# Nanobody mutations against a KTSC domain-containing protein

The target was a KTSC domain-containing protein from Gammaproteobacteria.

Target sequence: MTPYANRSGDSGVVAYALVGDAIVVEFDGGALYLYDDVRPGAAQVRRMRALARAGRGLSGYISREVVGYRARLE

Starting nanobody, numbered sequentially along the chain: QVQLVESGGGLVQAGGSLRLSCAASGSISSDNLRGWYRQAPGKQRELVATILSTGFAIYADSVKGRFTISRDNAKNTVYLQMNSLKPEDTAVYYCRHDDLSYPPTDTYWGQGTQVTVSS

This is the structural model for those sequences.
Amino acid sequence: MTPYANRSGDSGVVAYALVGDAIVVEFDGGALYLYDDVRPGAAQVRRMRALARAGRGLSGYISREVVGYRARLE
Amino acid sequence: QVQLVESGGGLVQAGGSLRLSCAASGSISSDNLRGWYRQAPGKQRELVATILSTGFAIYADSVKGRFTISRDNAKNTVYLQMNSLKPEDTAVYYCRHDDLSYPPTDTYWGQGTQVTVSS
Repeated sequence: MTPYANRSGDSGVVAYALVGDAIVVEFDGGALYLYDDVRPGAAQVRRMRALARAGRGLSGYISREVVGYRARLE
Repeated sequence: QVQLVESGGGLVQAGGSLRLSCAASGSISSDNLRGWYRQAPGKQRELVATILSTGFAIYADSVKGRFTISRDNAKNTVYLQMNSLKPEDTAVYYCRHDDLSYPPTDTYWGQGTQVTVSS
């Protein structure tokens, strides 16, 4: 897992992992979610991966736009 | 309906190795996620490793570089190769299977296998 920069300072996202074409996101409190090209789909996953690398806007994008997750790991 | 059977646990010296197996039976869909979790006495169950349908694996930081998850789809079996074992790895290890065909995800757990690492 790579620490999320959280450049805004108020994100609930703590860390992420870029895994193939998918992303795993760790939230404050320890929850881990898998997002892939099946759910929410490739376009949203590409956006999430870009936001994760940028360190800003990922949590807001997930809550407003992301239609779901593939699996909860933790 | 899916049944999971873990095997391969036991007592091992620190620095030793074990290989856990988890065989799945019943109605096994091709779209699934498999993983290993562990629970030590007085602690919450935690992720050890999970393997995506693509073959990519995710590991807890505490086991990365020492443990390897793999799967044999022909046998509906997932494995955990545990090397360089430490006393801190002592726990009951649970196999997890998620059927991802459609929401909501159906999650199945094994009964657990004990791993004890002596110093």

All structures and binding outcomes below were predicted by computation, and none was measured.

## Round 1: Asp31Trp + Thr50Tyr + Ile58Trp + Pro103Gln

Predicted affinity was much lower than for the starting design, which remained the running best. Binder Asp31, in CDR1, had formed a salt bridge with target Arg70. In CDR2, Thr50 had rested against target Leu73, and Ile58 against target Val19 and Val24. Pro103, in CDR3, had only grazed target Arg39. The variant could not be placed reliably, so the lost charge and added bulk were only possible causes.

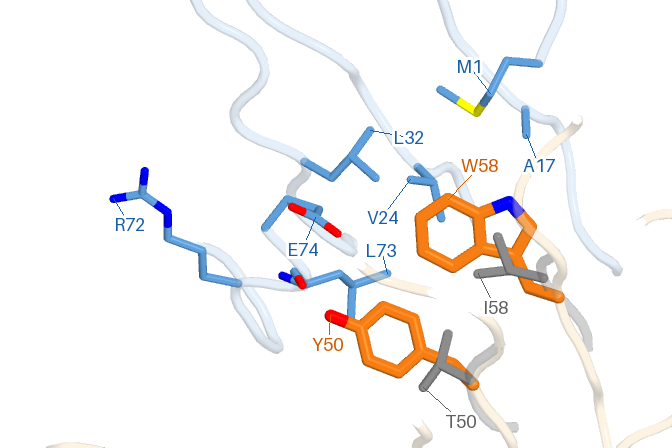
Ile58Trp and Thr50Tyr, laid onto the earlier pose near target Val24 and Leu73, with old side chains gray, new ones orange and target residues blue. These views use one predicted model apiece and draw its polar contacts as dashes; the discussion ignores those that don't recur across predictions.

## Round 2: Leu33Phe + Leu52Tyr + Arg96Asn + Leu100Ile

This set lowered predicted affinity and left the pose uncertain. Binder Leu33 (CDR1) had brushed target Ala71 and Leu73, while Leu52 (CDR2) had lain against target Leu34. In CDR3, Arg96 had hydrogen-bonded to the backbone of target Arg72, and Leu100 had held target Arg70 through packing and its own backbone hydrogen bond. The shorter asparagine may not have reached Arg72.

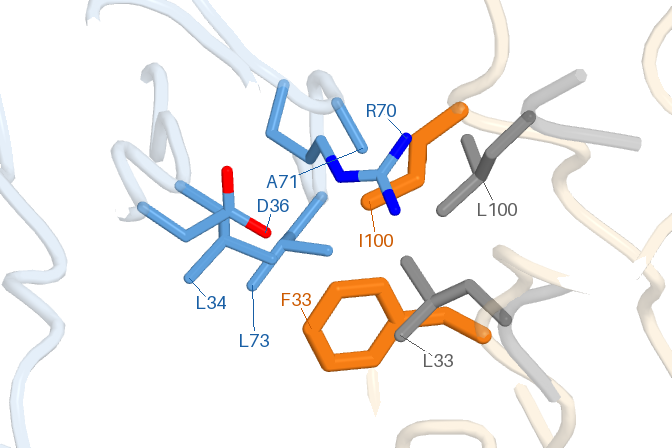
Leu100Ile and Leu33Phe, laid onto the earlier pose near target Arg70, Ala71 and Leu73.

## Round 3: Leu33Tyr + Ile58Leu + Leu100Gly + Tyr102Ile

The variant had much lower predicted affinity, and no dependable pose emerged. Glycine removed the side chain that had leaned on target Arg70, and leucine moved the branch point of the one facing target Val19 and Val24. Binder Tyr102 (CDR3) had made no consistent contact.

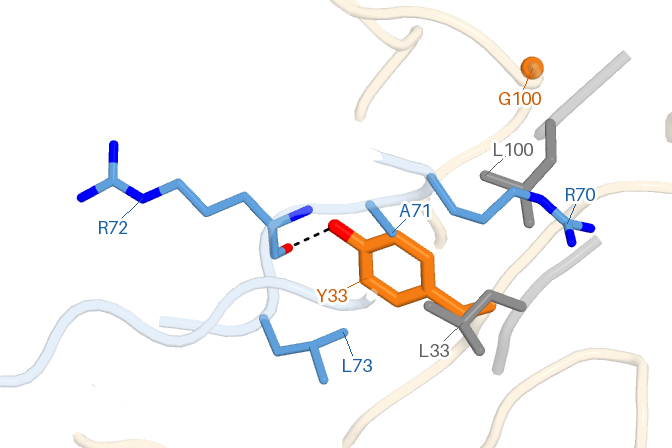
Leu33Tyr and Leu100Gly with target Arg70, Ala71, Arg72 and Leu73.

## Round 4: Asp31Gln + Asp98Trp + Leu100Phe + Pro103Asn

Predicted affinity fell far below that of the running best. The mutations at binder positions 31 and 100 altered both partners of target Arg70, and a large indole replaced Asp98 (CDR3), which had lightly touched target Ala71. Any of these could have contributed, but the new pose was too uncertain to interpret.

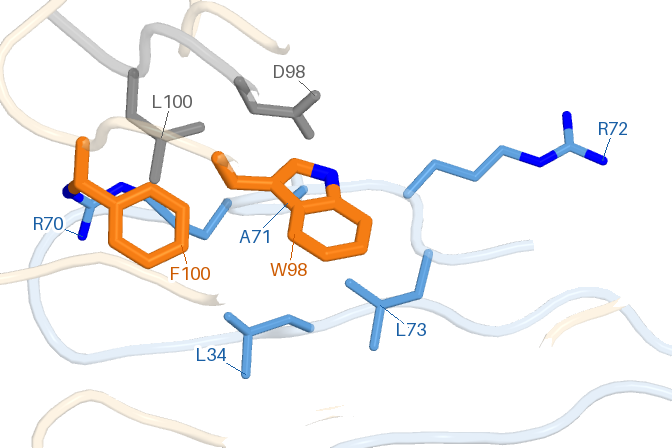
Leu100Phe and Asp98Trp with target Arg70, Ala71 and Arg72.

## Round 5: Asp31Val + Leu52Ile + Phe56Met + Leu100Phe

A large drop in predicted affinity followed, without a credible complex. Binder Phe56 (CDR2) had covered target Val19 and Gly20, and methionine traded its flat ring for a flexible chain. Valine at position 31 also could not pair with the charge of target Arg70.

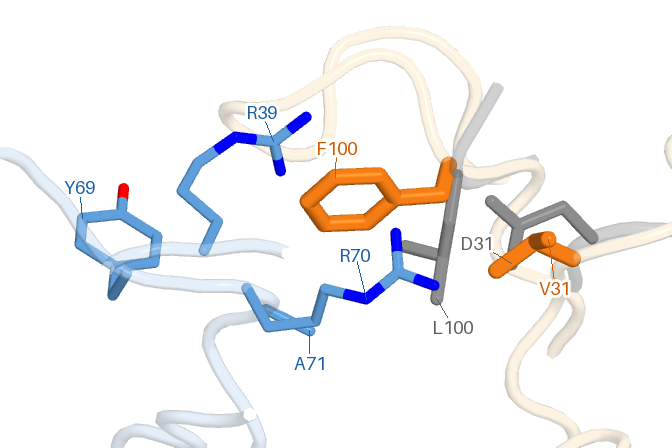
Leu100Phe and Asp31Val, laid onto the earlier pose near target Tyr69 and Arg70.

## Round 6: Asp99Asn

Asp99Asn left predicted affinity about the same and was not carried forward. Neither side chain at this CDR3 position contacted the target consistently. Binder Asp61 gained a hydrogen bond to the backbone of target Met1, while the Leu100 backbone lost its bond to target Arg70, changes that may have offset each other.

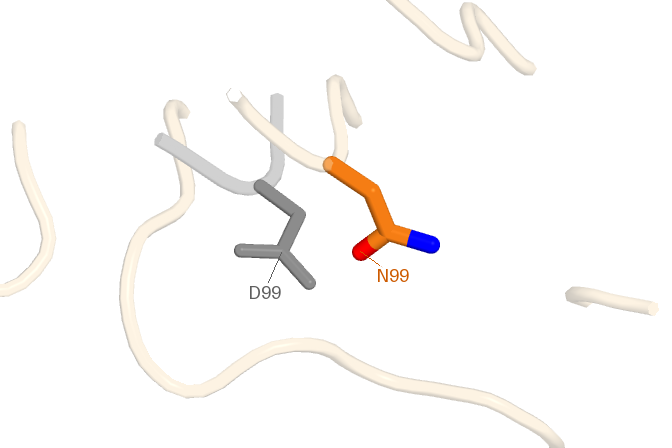
Asp99Asn, with no target residue close enough to be drawn.

## Round 7: Asp31Gly + Leu33Val + Phe56Leu + Leu100Val

Predicted affinity was far lower, and the nanobody's placement was unresolved. Every new side chain was smaller than the old one. This probably cost packing against target Val19 and Arg70, in addition to the salt bridge.

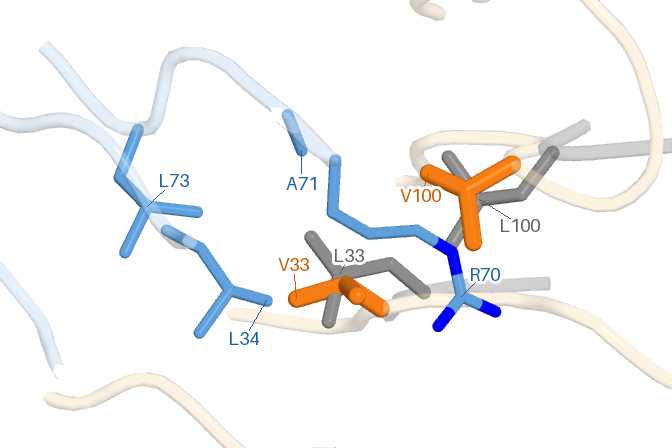
Leu100Val and Leu33Val with target Leu34, Arg70, Ala71 and Leu73.

## Round 8: Leu33Tyr + Ile58Trp + Arg96Gln + Leu100Trp

These mutations gave a much lower predicted affinity and no trustworthy pose. Large rings replaced the aliphatic side chains near target Leu73, Val24 and Arg70, and might have crowded the interface. Glutamine also shortened the binder side chain that had reached the backbone of target Arg72.

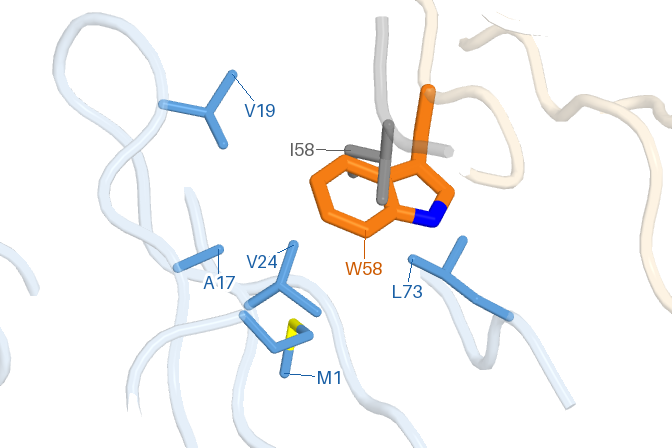
Ile58Trp with target Ala17, Val19, Val24 and Leu73.

## Round 9: Asp31Tyr + Leu33Ile + Leu52Ile + Leu100Val

Relative to the running best, predicted affinity was much lower. The leucine replacements stayed hydrophobic but introduced β-branching, and tyrosine removed the charge that had paired with target Arg70. With the binding geometry unsettled, no individual mutation could be judged.

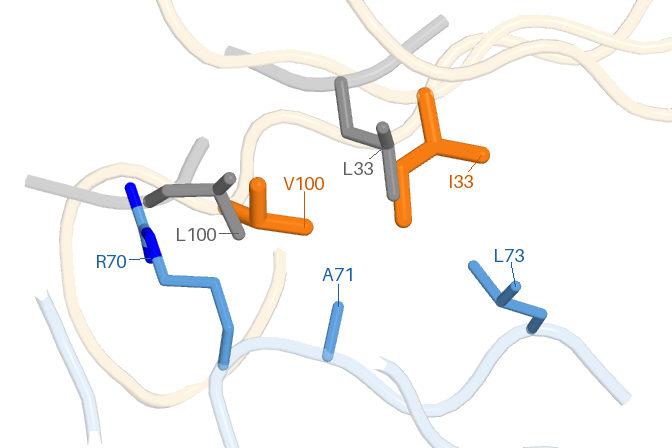
Leu33Ile and Leu100Val with target Arg70, Ala71 and Leu73.

## Round 10: Asp31Ser + Leu33Tyr + Leu100Pro + Pro103Tyr

Predicted affinity dropped sharply, and the complex could not be modelled with confidence. Serine could not sustain a salt bridge to target Arg70. Proline, which lacks an amide hydrogen and restricts the backbone, may have disturbed the CDR3 segment bonded to the same arginine.

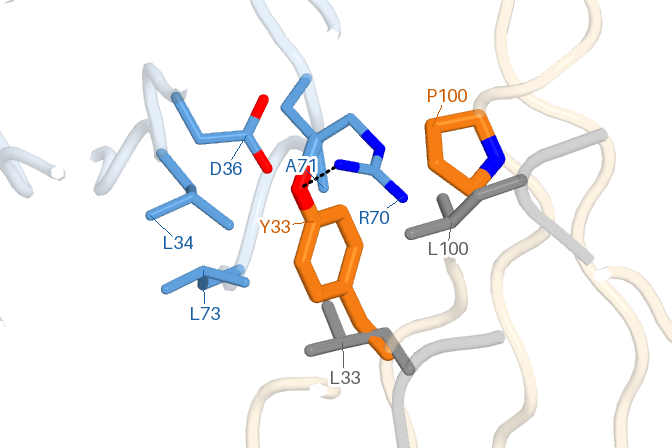
Leu33Tyr and Leu100Pro with target Leu34, Arg70 and Leu73.

## Round 11: Asp31Asn + Leu52Phe + Ile58Leu + Leu100Phe

The result was a lower predicted affinity, with an ambiguous pose. Asparagine kept the shape of binder Asp31 but not its charge. The accompanying mutations reshaped the side chains facing target Leu34, Val24 and Arg70, so the charge alone could not be blamed.

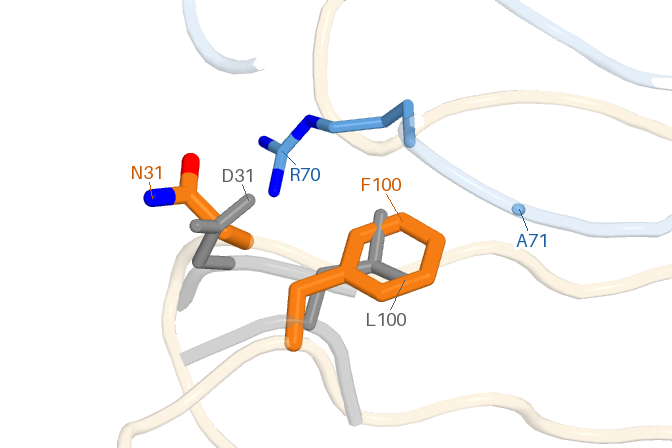
Leu100Phe and Asp31Asn, laid onto the earlier pose near target Arg70 and Ala71.

## Round 12: Ala57Thr

With Ala57Thr, predicted affinity was essentially unchanged, and the starting design remained the running best. The threonine, in CDR2, grazed target Val19, whereas alanine had made no lasting contact. Binder Ile58 gained packing against target Leu34 and Leu73, and Asp61 bonded to the backbone of target Met1, but Leu100 lost its backbone bond to target Arg70.

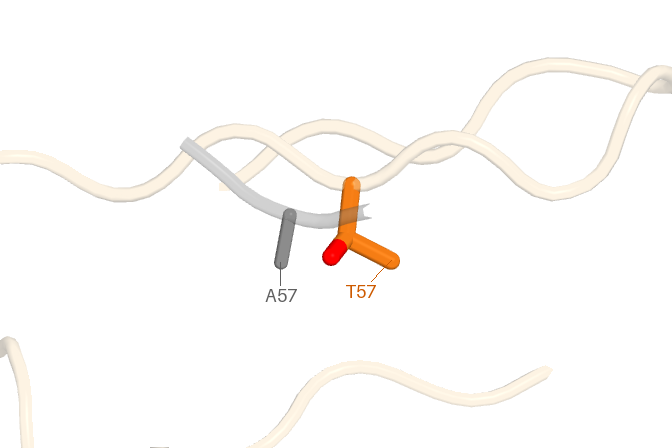
Ala57Thr, with no target residue close enough to be drawn.

## Round 13: Ser29Leu + Leu33Ile + Pro103Thr + Pro104Gly

Predicted affinity was much higher, and this variant became the running best. Binder Ile33 sat against target Leu73, which leucine had only brushed. Position 29 (CDR1) stayed out of regular contact, while Thr103 and Gly104 just touched target Arg39.

Elsewhere, the binder Ser101 backbone gained a hydrogen bond to target Arg70, and Phe56 exchanged target Gly20 for Ala17. Asp31 came near the like charge of target Asp36, a possible cost. Removing the prolines may have let CDR3 settle against the target, although this round did not separate the mutations.

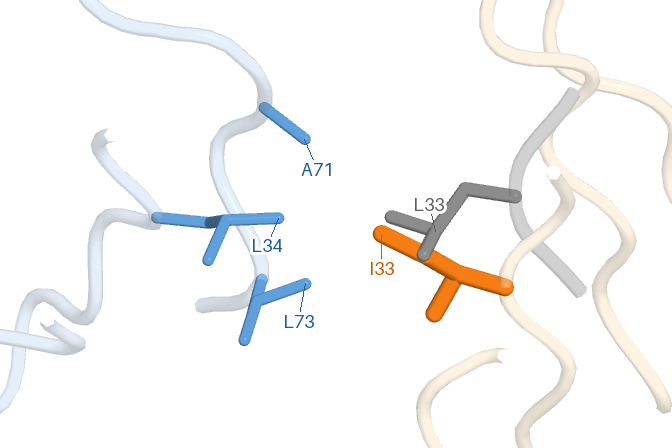
Leu33Ile with target Leu34, Ala71 and Leu73.

## Round 14: Leu100Thr

Leu100Thr alone made predicted affinity much lower than that of the new running best. Threonine still touched and hydrogen-bonded to target Arg70, but the backbone bond was gone and the pose shifted. Binder Ile33 moved from target Leu73 to Arg70, and Phe56 left target Ala17. New packing of binder Tyr37 with target Leu73 and binder Leu52 with target Leu34 evidently did not compensate. Leucine's particular shape therefore seemed to help position the nanobody.

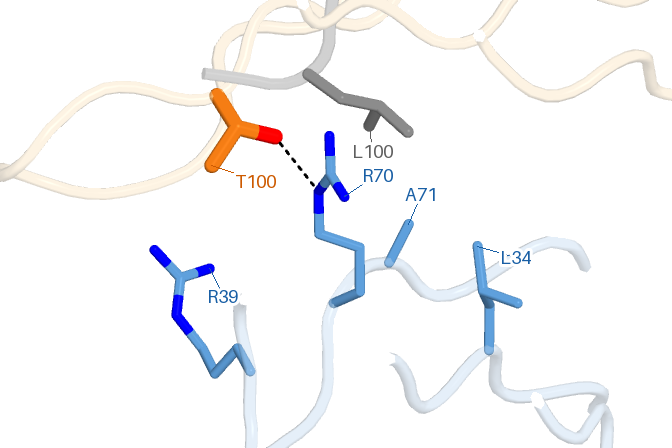
Leu100Thr with target Leu34, Arg39, Arg70 and Ala71.

## Round 15: Thr50Glu + Thr54Val + Arg96Tyr + Ser101Asp

This combination had far lower predicted affinity and no reliable placement. Glutamate put a charge at a position that had grazed the hydrophobic target Leu73, and valine replaced Thr54 (CDR2), which had lain against target Val19. Binder Arg96 and Ser101, hydrogen-bond partners of target Arg72 and Arg70 respectively, were also replaced, leaving several plausible causes.

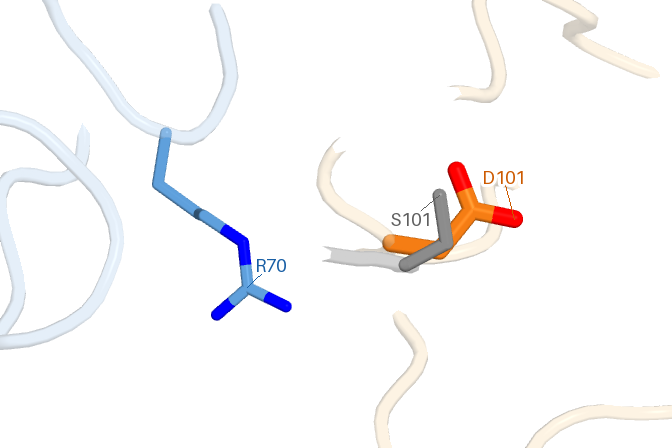
Ser101Asp, laid onto the earlier pose near target Arg70.

## Round 16: Asp99Asn

On the current running best, Asp99Asn gave higher predicted affinity and was carried forward. Neither residue engaged the target consistently, so the contacts did not explain the gain. The contrast with round 6 suggested that the effect depended on the surrounding sequence, perhaps the proline-free CDR3.

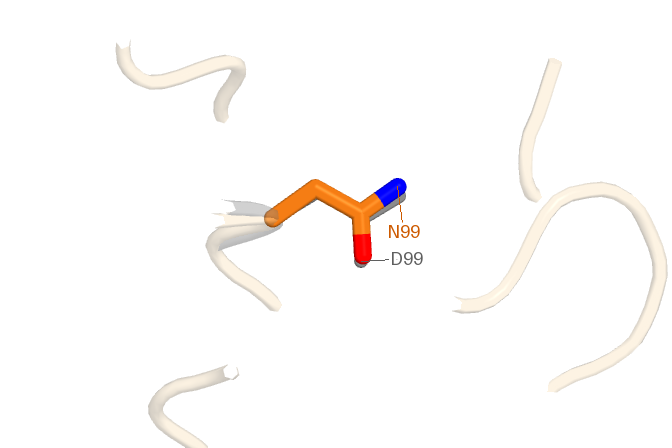
Asp99Asn, with no target residue near enough to be shown.

## Round 17: Ile58Leu + Arg96Trp + Thr103Glu + Thr105Trp

Predicted affinity was much lower, with the pose in doubt. In the running best, binder Ile58 had fitted against target Val24 and Leu32, while Arg96 and Thr105 (CDR3) had bonded to the backbone of target Arg72 and Arg70, respectively. Bulky tryptophans were unlikely to reproduce those bonds. Any attraction between Glu103 and target Arg39 was evidently insufficient.

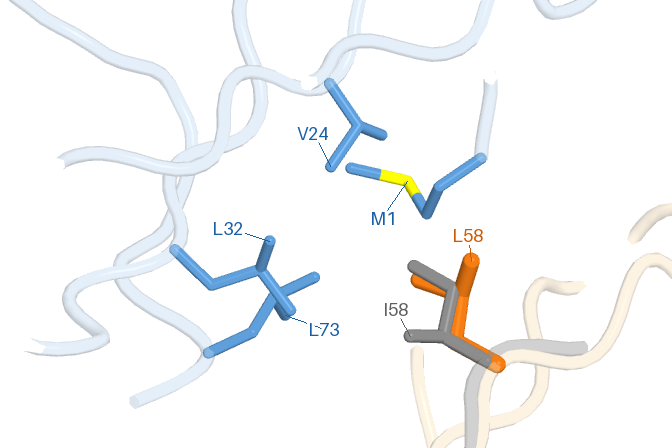
Ile58Leu, laid onto the earlier pose near target Met1, Val24 and Leu32.

## Round 18: Ile33Phe + Ile58Leu + Tyr102Asp + Gly104Thr

A steep fall in predicted affinity accompanied this set. Binder Leu58 contacted target Met1 instead of Val24 and Leu32. Asp102 kept the backbone hydrogen bond to target Arg39 but lost the tyrosine's packing against target Val38. Phe33 touched target Ala71 as well as Leu73, and Thr104 still grazed Arg39. The lost hydrophobic contacts offered a likely, though unisolated, explanation.

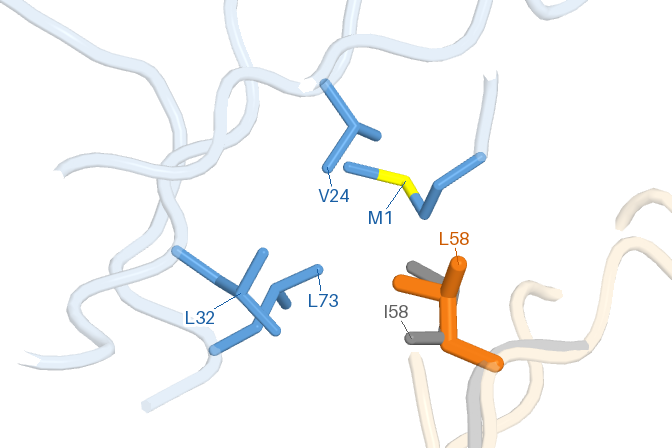
Ile58Leu with target Met1, Val24, Leu32 and Leu73.

## Round 19: Ile33Leu

Reverting Ile33 to leucine left predicted affinity far lower, and the running best stood. Both isomers lay against target Leu73, but with leucine, binder Ile58 lost target Leu32 and binder Leu52 gained target Leu34. These modest changes did not fully explain the drop. The reversion nevertheless isolated isoleucine as important in this background, although it had not rescued round 9.

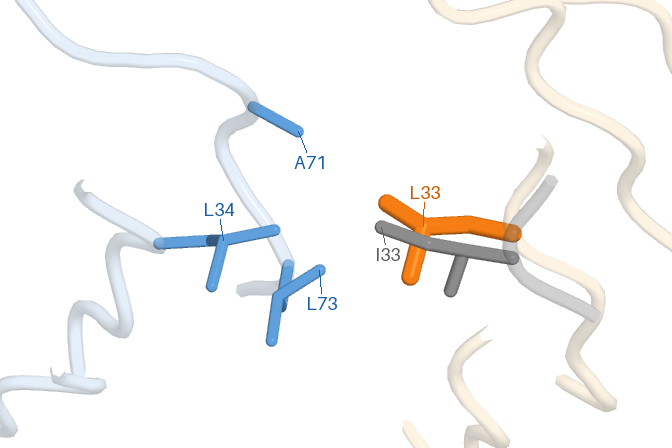
Ile33Leu with target Leu34, Ala71 and Leu73.

## Final design

The best design overall came from round 16 and carried Ser29Leu + Leu33Ile + Asp99Asn + Pro103Thr + Pro104Gly. Its predicted affinity was much higher than that of the starting nanobody, and its interface was modelled with moderate confidence.

Final sequence: QVQLVESGGGLVQAGGSLRLSCAASGSILSDNIRGWYRQAPGKQRELVATILSTGFAIYADSVKGRFTISRDNAKNTVYLQMNSLKPEDTAVYYCRHDNLSYTGTDTYWGQGTQVTVSS

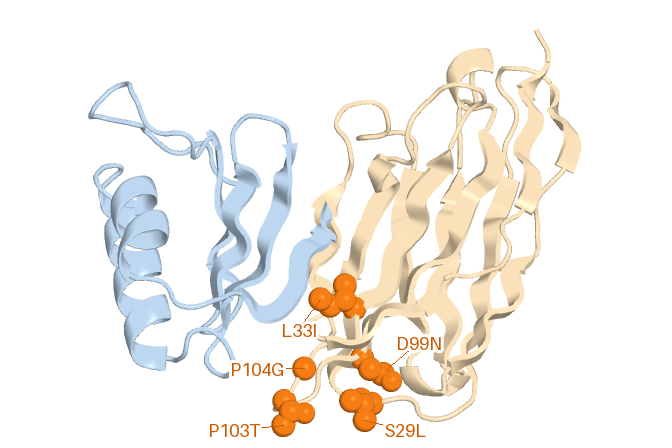
The final complex, with the target pale blue, the binder pale orange and side chains that differ from the start as orange spheres.

## What the predictions favored

The predictions favored a binder that followed the target strand from Arg70 to Glu74 with hydrogen bonds, many involving backbone atoms. Binder Asp31, Leu100, Ser101 and Thr105 gathered around target Arg70. Arg96 bonded to the backbone of target Arg72, framework Tyr37 to that of Leu73, and framework Leu47 to Glu74 through its own backbone.

Hydrophobic side chains of specific shape completed the interface. Binder Ile33 met target Leu73, Leu52 and Phe56 covered target Val19, Phe56 also reached Ala17, Ile58 fitted against target Val24 and Leu32, and Tyr102 lay on target Val38.

Single mutations most directly supported isoleucine over leucine at position 33, leucine over threonine at 100 and, in the proline-free CDR3, asparagine at 99. Keeping the acidic Asp31, the long Arg96 and the β-branched Ile58 also appeared preferable, although these were only changed in combinations. The predictions argued against disturbing the partners of target Arg70, adding large rings at binder positions 33, 58, 96 or 100, and treating leucine and isoleucine as interchangeable.